Designing a minibinder against a putative MerR family transcriptional regulator

Target sequence: MANRDGAGRRLYAISVVAELVGTGQQNIRLYERRGLLTPERTDGGTRQYSESDLAVLRRIAELLDEGLNLAGVAKVLELEMDNARLRRQLQRARGRGASPGDGGSPQDSARAGHNDGDRPAEPTSEDVGT

Starting binder: PSIEELVEIFKSVMIEGDYEYLEEVDDFQEFVEYINAIYVAEGLQPLGITKEEMYELSAELMKIAKKRKAAKAAAAQ

This is the structural model for those sequences.
Amino acid sequence: MANRDGAGRRLYAISVVAELVGTGQQNIRLYERRGLLTPERTDGGTRQYSESDLAVLRRIAELLDEGLNLAGVAKVLELEMDNARLRRQLQRARGRGASPGDGGSPQDSARAGHNDGDRPAEPTSEDVGT
Amino acid sequence: PSIEELVEIFKSVMIEGDYEYLEEVDDFQEFVEYINAIYVAEGLQPLGITKEEMYELSAELMKIAKKRKAAKAAAAQ
């Protein structure tokens, strides 16, 4: 069972995440030490892993299985995060603009990278079991 | 590869964050598990390290980690 924080987000202990991903706890610690994920901490300092951390861990496992080493995994993850951010920025620009002006001075570039933005993590459709 | 060669390979792929963690690991089995995680994640399995070689490598790396920790303690004094 997942724990919940005050916002209702599911958080997992390392042992639970390890079972869910099928990866050893020391592998998860290695990935953290290599900067591939940054778990949240409780008030007592205990690390807890979010649903987005779980998605990252599954992605790491996939990329390693395809034959990348950890350095290659890190680069792919970085590019994927950048791509998602750029797509979100593009979607905001389209949502802003029913008007065909060149909105030439919105300071969107100045804000890029300050917030991750929350993911709408509500894709409840059944997963493909492959 | 010899144990000396394996040690040099692992030193070449380990980063400071690995040493910081390993310096605080007292349980040998936990230490071995972390070294094995590096082995897998760095794609070193074609080296064909046996279980016995993994334990020997880990013992040597543990000596290195303990020397690093002792040097830090002496410098802080």

Every structure and outcome here is computed by a prediction model, and no binding was measured.

What does G17S/S58A do to the starting binder, our first baseline? G17, in helix 2, only grazes the target's R33, and S58, in helix 4, makes no lasting contact. Computed binding goes up, and this candidate becomes the baseline. S17 hydrogen-bonds to the backbone of R33, while A58 stays clear of the target. The binder's Y34 also gains contact with R33, though its Y21 stops resting against the target's Q26. The serine hydroxyl is the likelier contributor, but neither substitution is tested alone.

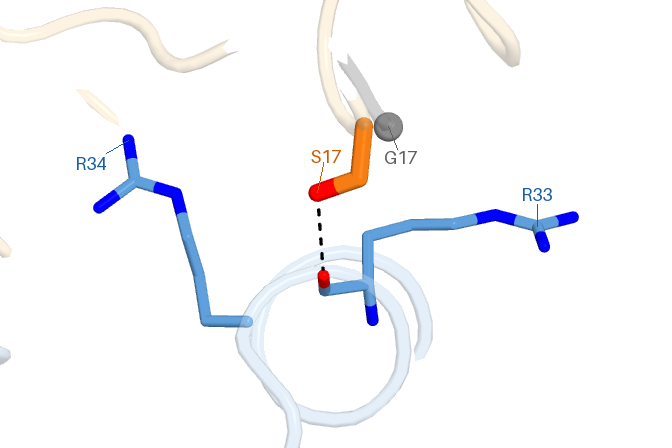
G17S near the target's R33 and R34, with the old side chain gray, the new one orange and target residues blue. The close-ups each come from a single predicted structure, whose polar contacts are dashed; only those that persist from model to model count as bonds in the text.

How does S17A/A37V fare? S17 makes that new hydrogen bond, and A37, in helix 3, lies against the target's N27 and L30. Predicted binding is sharply reduced, with no reliable pose, so the baseline stays. Alanine lacks the hydroxyl, but so did the original glycine, which suggests that the branched valine may also be crowding the target.

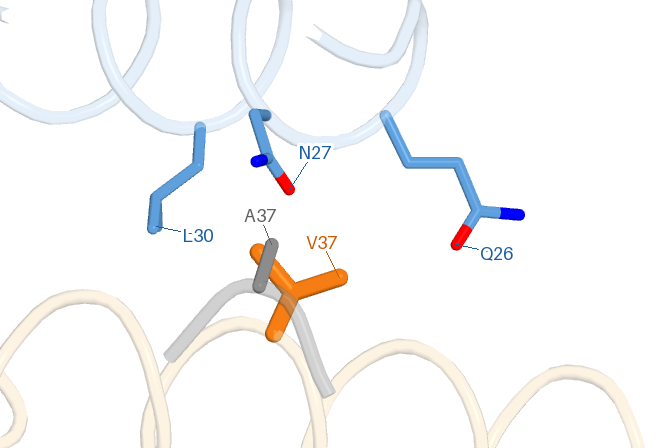
A37V beside the target's Q26, N27 and L30.

What about E30Y/A41L, both in helix 3? E30 hydrogen-bonds through its backbone to the target's Q26, while A41 nestles against the target's L70 and shares a backbone-to-backbone hydrogen bond with it. This candidate is predicted to bind far worse and cannot be placed with confidence. Backbones must come close to bond, so leucine may push them apart, although the tyrosine could also be responsible.

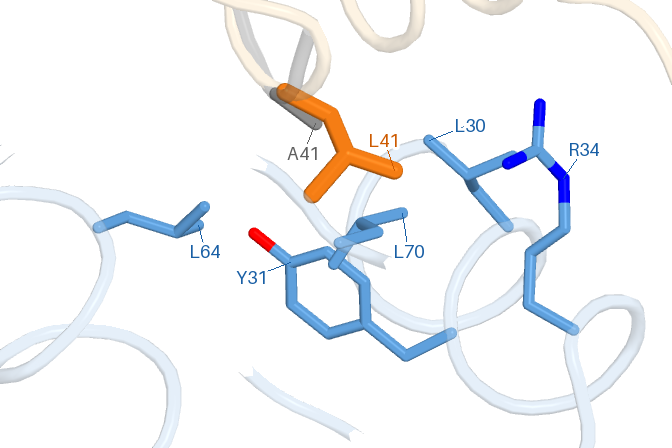
A41L laid onto the baseline pose, with the target's L30, Y31, R34, L64 and L70.

What happens with M14I/V25I, both in binder loops? M14 brushes the target's R34, and V25 has no regular contact. Predicted binding is greatly improved, and both substitutions carry forward. Neither isoleucine adds contacts itself. Instead, the binder's S17 forms further hydrogen bonds with the target's R33, and its E20 forms a salt bridge with that arginine. One or both isoleucines may steady the loops flanking helix 2, positioning its polar groups better.

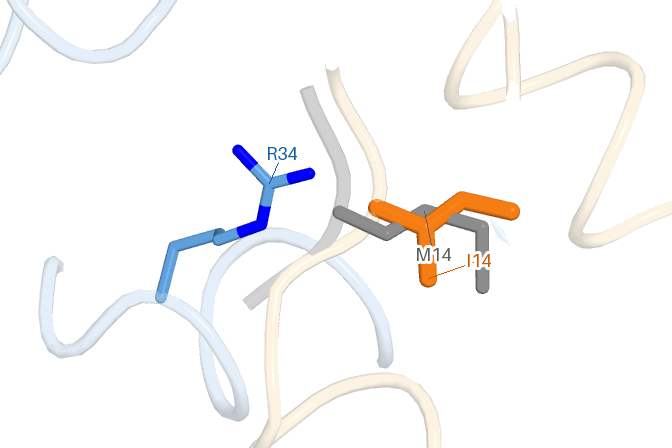
M14I near the target's R34.

Where does E30D/V40K lead? In this baseline the binder's E30 only skims the target's Q26, and V40, also in helix 3, makes no sustained contact. Computed binding goes up, making this the new baseline. D30 still only skims Q26, K40 finds no steady partner, and the binder's A37 loses contact with the target's L30. These contacts do not explain the gain.

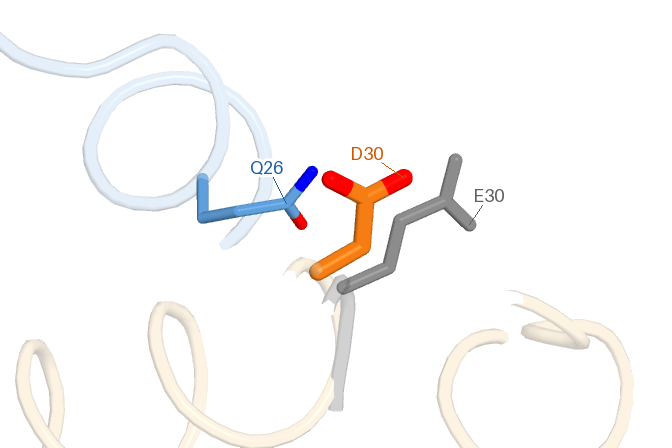
E30D near the target's Q26.

How about D18P/A37V? The binder's D18 lies against the target's R34 and forms a salt bridge with it, while A37 touches the target's N27. Computed binding goes down steeply, and no trustworthy pose emerges. Proline removes the negative charge and may distort helix 2. Valine at 37 has now accompanied two large losses, though each time with another plausible cause.

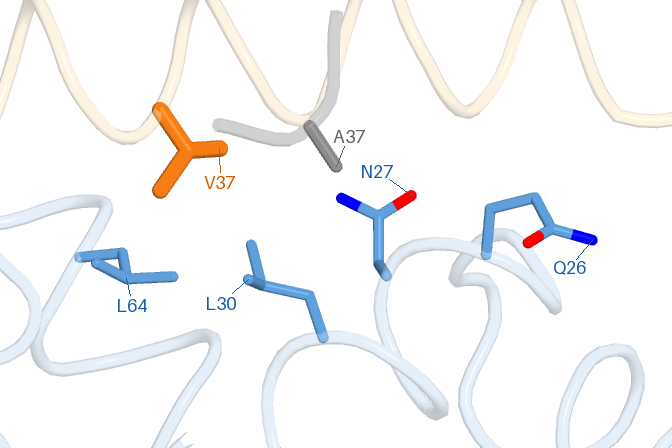
A37V laid onto the baseline pose, with the target's Q26, N27, L30 and L64.

What follows from I38F/A41Y? The binder's I38 rests on the target's L30, and A41 holds the backbone link to the target's L70. Predicted binding is much reduced, and the placement becomes uncertain. Aromatic rings can suit a hydrophobic patch, but this one may lack the room. As with leucine earlier, a large residue at 41 could obstruct the backbone link.

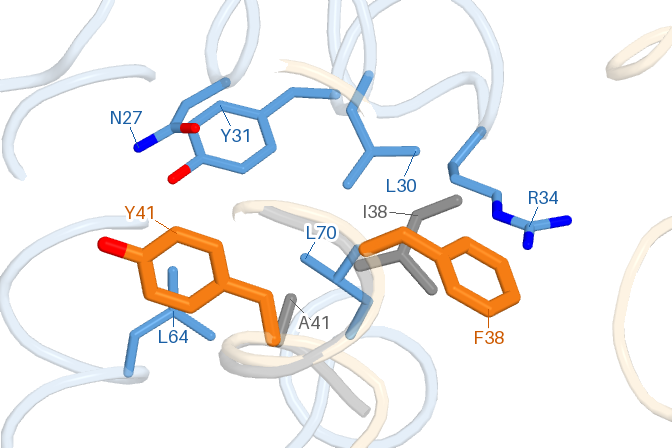
I38F/A41Y among the target's N27, L30, Y31, R34, L64 and L70.

What is the effect of S17W/Y21W? The binder's S17 hydrogen-bonds to the target's R33, while Y21 now touches the target's Q26, R29 and R33 and hydrogen-bonds to Q26. The candidate is predicted to bind much worse, without a dependable pose. Both hydroxyls are gone, and the bulky tryptophans probably cannot reproduce their bonding geometry.

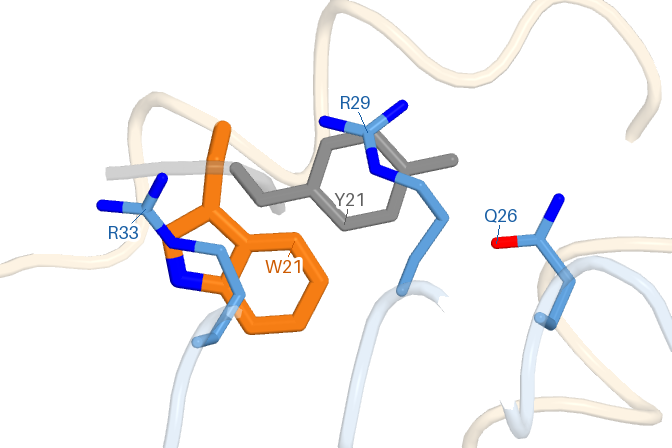
Y21W laid onto the baseline pose, with the target's Q26, R29 and R33.

And E33H/I38D? The binder's E33 leans on the target's Q26, and I38 covers the target's L30. Computed binding goes down a long way, leaving no convincing pose. Burying a charged aspartate against leucine would cost it the surrounding water with no partner in return. That is a likely cause, though the histidine's share is unknown.

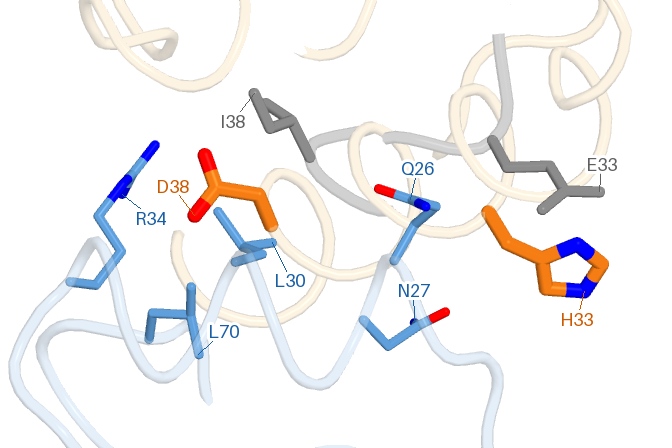
E33H/I38D laid onto the baseline pose, with the target's Q26, N27, L30, R34 and L70.

What does D30E/A65V bring? The binder's D30 has only a glancing contact with the target's Q26, and A65, in helix 4, has no steady contact. Predicted binding is reduced. E30 remains marginal, V65 stays off the target, and the binder's A37 regains the target's L30. An added contact evidently need not mean a better prediction.

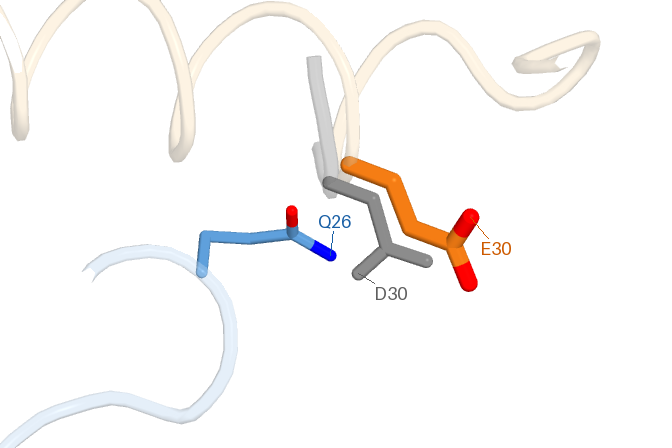
D30E near the target's Q26.

What if the pair is D30E/I35L? D30 again grazes the target's Q26, while I35, in helix 3, does not regularly touch the target. This candidate is predicted to bind worse than the baseline. L35 adds no contact, and the binder's A37 again picks up the target's L30. Together with the earlier gain from E30D/V40K, these two results suggest a preference for the shorter aspartate at 30, although it is never changed alone and the contacts offer no clear reason.

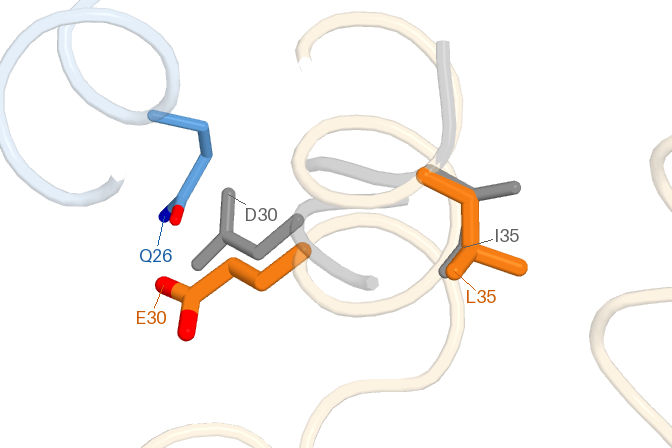
D30E/I35L, with the target's Q26.

How does D18Y/E20M turn out? These helix 2 acids form salt bridges, D18 with the target's R34 and E20 with the target's R33. Predicted binding is heavily reduced, and the binder has no well-defined position. Neutral side chains probably leave the positively charged arginines poorly matched.

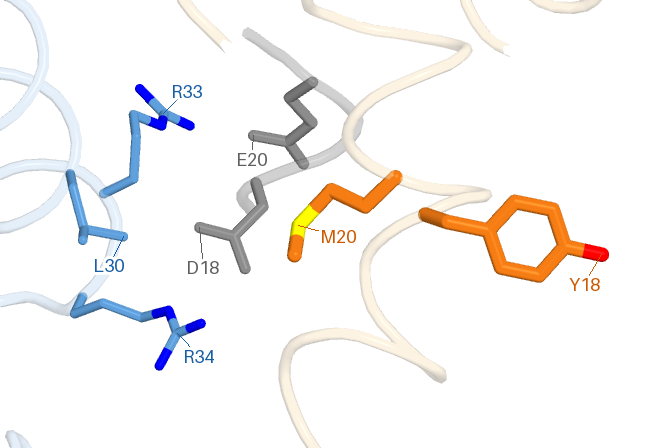
D18Y/E20M laid onto the baseline pose, with the target's L30, R33 and R34.

What comes of E20Q/E33Y? The binder's E20 pairs with the target's R33, and the binder's E33 sits against the target's Q26. Computed binding goes down sharply. Y33 still touches Q26, but Q20 hardly reaches R33, and the binder's S17 loses a hydrogen bond to that arginine. Glutamine keeps glutamate's size without its charge, so the charge may be what holds R33 in place, though the tyrosine cannot be cleared.

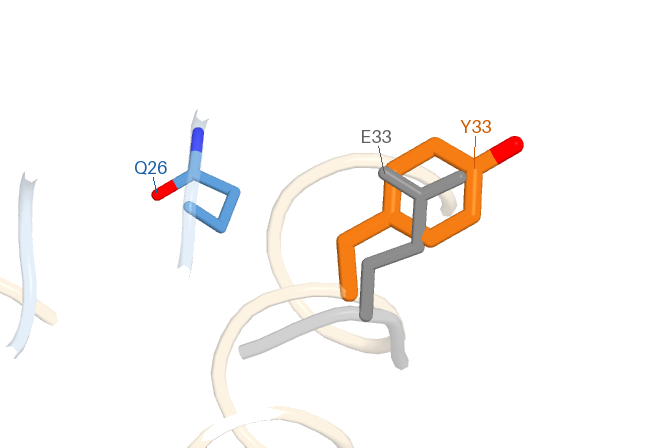
E33Y beside the target's Q26.

What about D18Y/A37Q? The binder's D18 bridges to the target's R34, and A37 sits close to the target's N27. The candidate is predicted to bind far worse, and its pose is unreliable. It fits two earlier patterns, removing the acid at 18 and enlarging the residue at 37, and either could account for the loss.

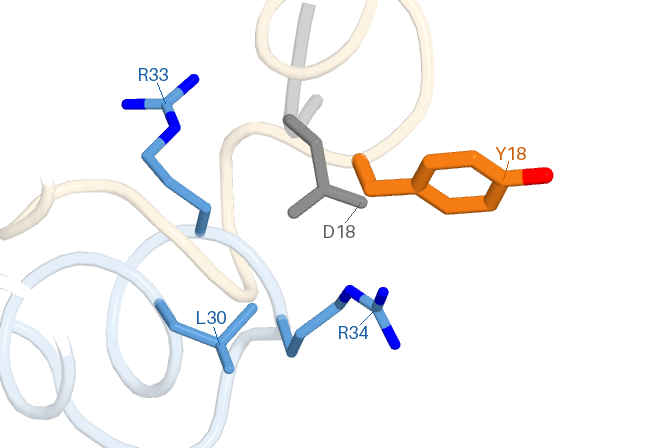
D18Y laid onto the baseline pose, with the target's L30, R33 and R34.

How does the target respond to I15L/E42R? The binder's loop residue I15 lies along the target's R34, and E42, in helix 3, forms a salt bridge with the same arginine. Predicted binding is greatly reduced, with no credible pose. Reversing the charge at 42 would turn attraction into repulsion, which seems more disruptive than reshaping the hydrophobic side chain at 15.

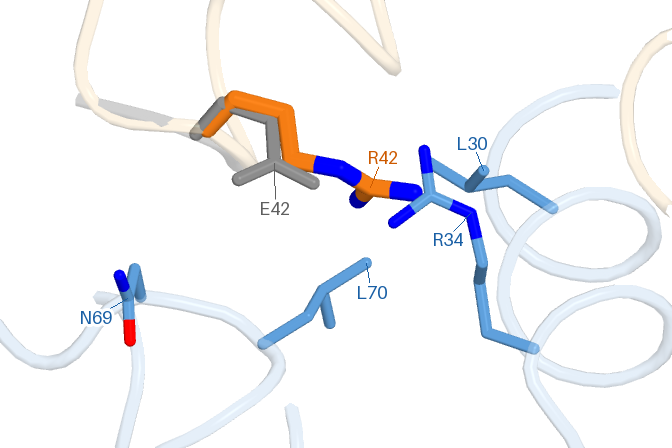
E42R laid onto the baseline pose, with the target's L30, R34, N69 and L70.

What does I15K/S17L do? The binder's I15 flanks the target's R34, and S17 both touches and hydrogen-bonds to the target's R33. Computed binding goes down markedly. K15 scarcely contacts R34, and L17 touches R33 without any hydrogen bonds. Hydrophobic contact seems a poor replacement for those bonds, and lysine may be repelled by the arginine.

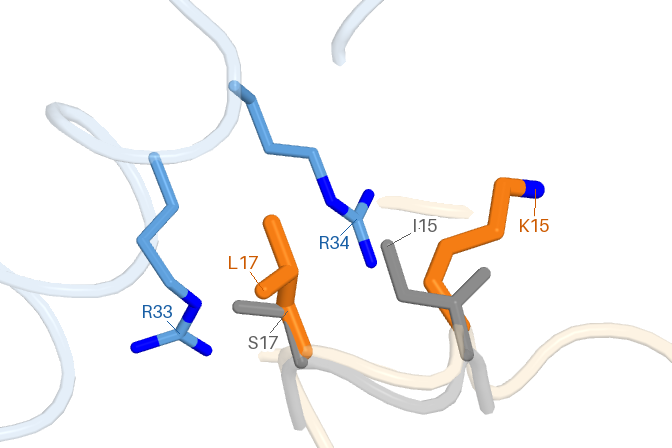
I15K/S17L near the target's R33 and R34, with the baseline binder laid onto the candidate's pose.

The best design therefore combines G17S/S58A, M14I/V25I and E30D/V40K. It is predicted to bind far better than the starting binder, and its interface is modelled with confidence.

Final binder: PSIEELVEIFKSVIIESDYEYLEEIDDFQDFVEYINAIYKAEGLQPLGITKEEMYELAAELMKIAKKRKAAKAAAAQ

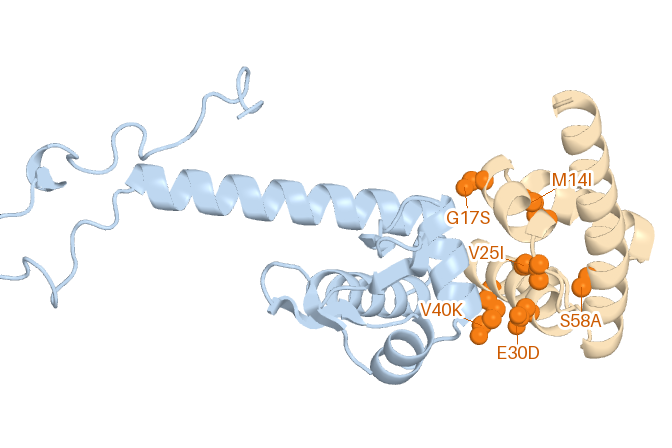
The final complex, with the target pale blue, the binder pale orange and side chains that differ from the start as orange spheres.

The predictions favor a binder that surrounds the target's R33 and R34 with acids and hydrogen-bonding groups. The binder's S17 and E20 serve R33, while its D18 and E42 pair with R34, helped by the hydrophobic I15 and the backbone of V13. Binder tyrosines at 21 and 34 cover the target's Q26, R29 and R33, and the binder's E33 adds contact with Q26. The binder's I38 and Y34 give the target's L30 nonpolar partners, and small alanines at 37 and 41 allow a close approach to the target's N27 and L70. Isoleucines at 14 and 25 and aspartate at 30 appear to help indirectly.

Because substitutions came in pairs, the preferences at single positions remain inferences. On that footing, the predictions favor avoiding lost or reversed negative charges near the two arginines, a nonpolar or bulky residue at binder position 17, a charged or aromatic one at 38, and anything larger than alanine at 37 or 41.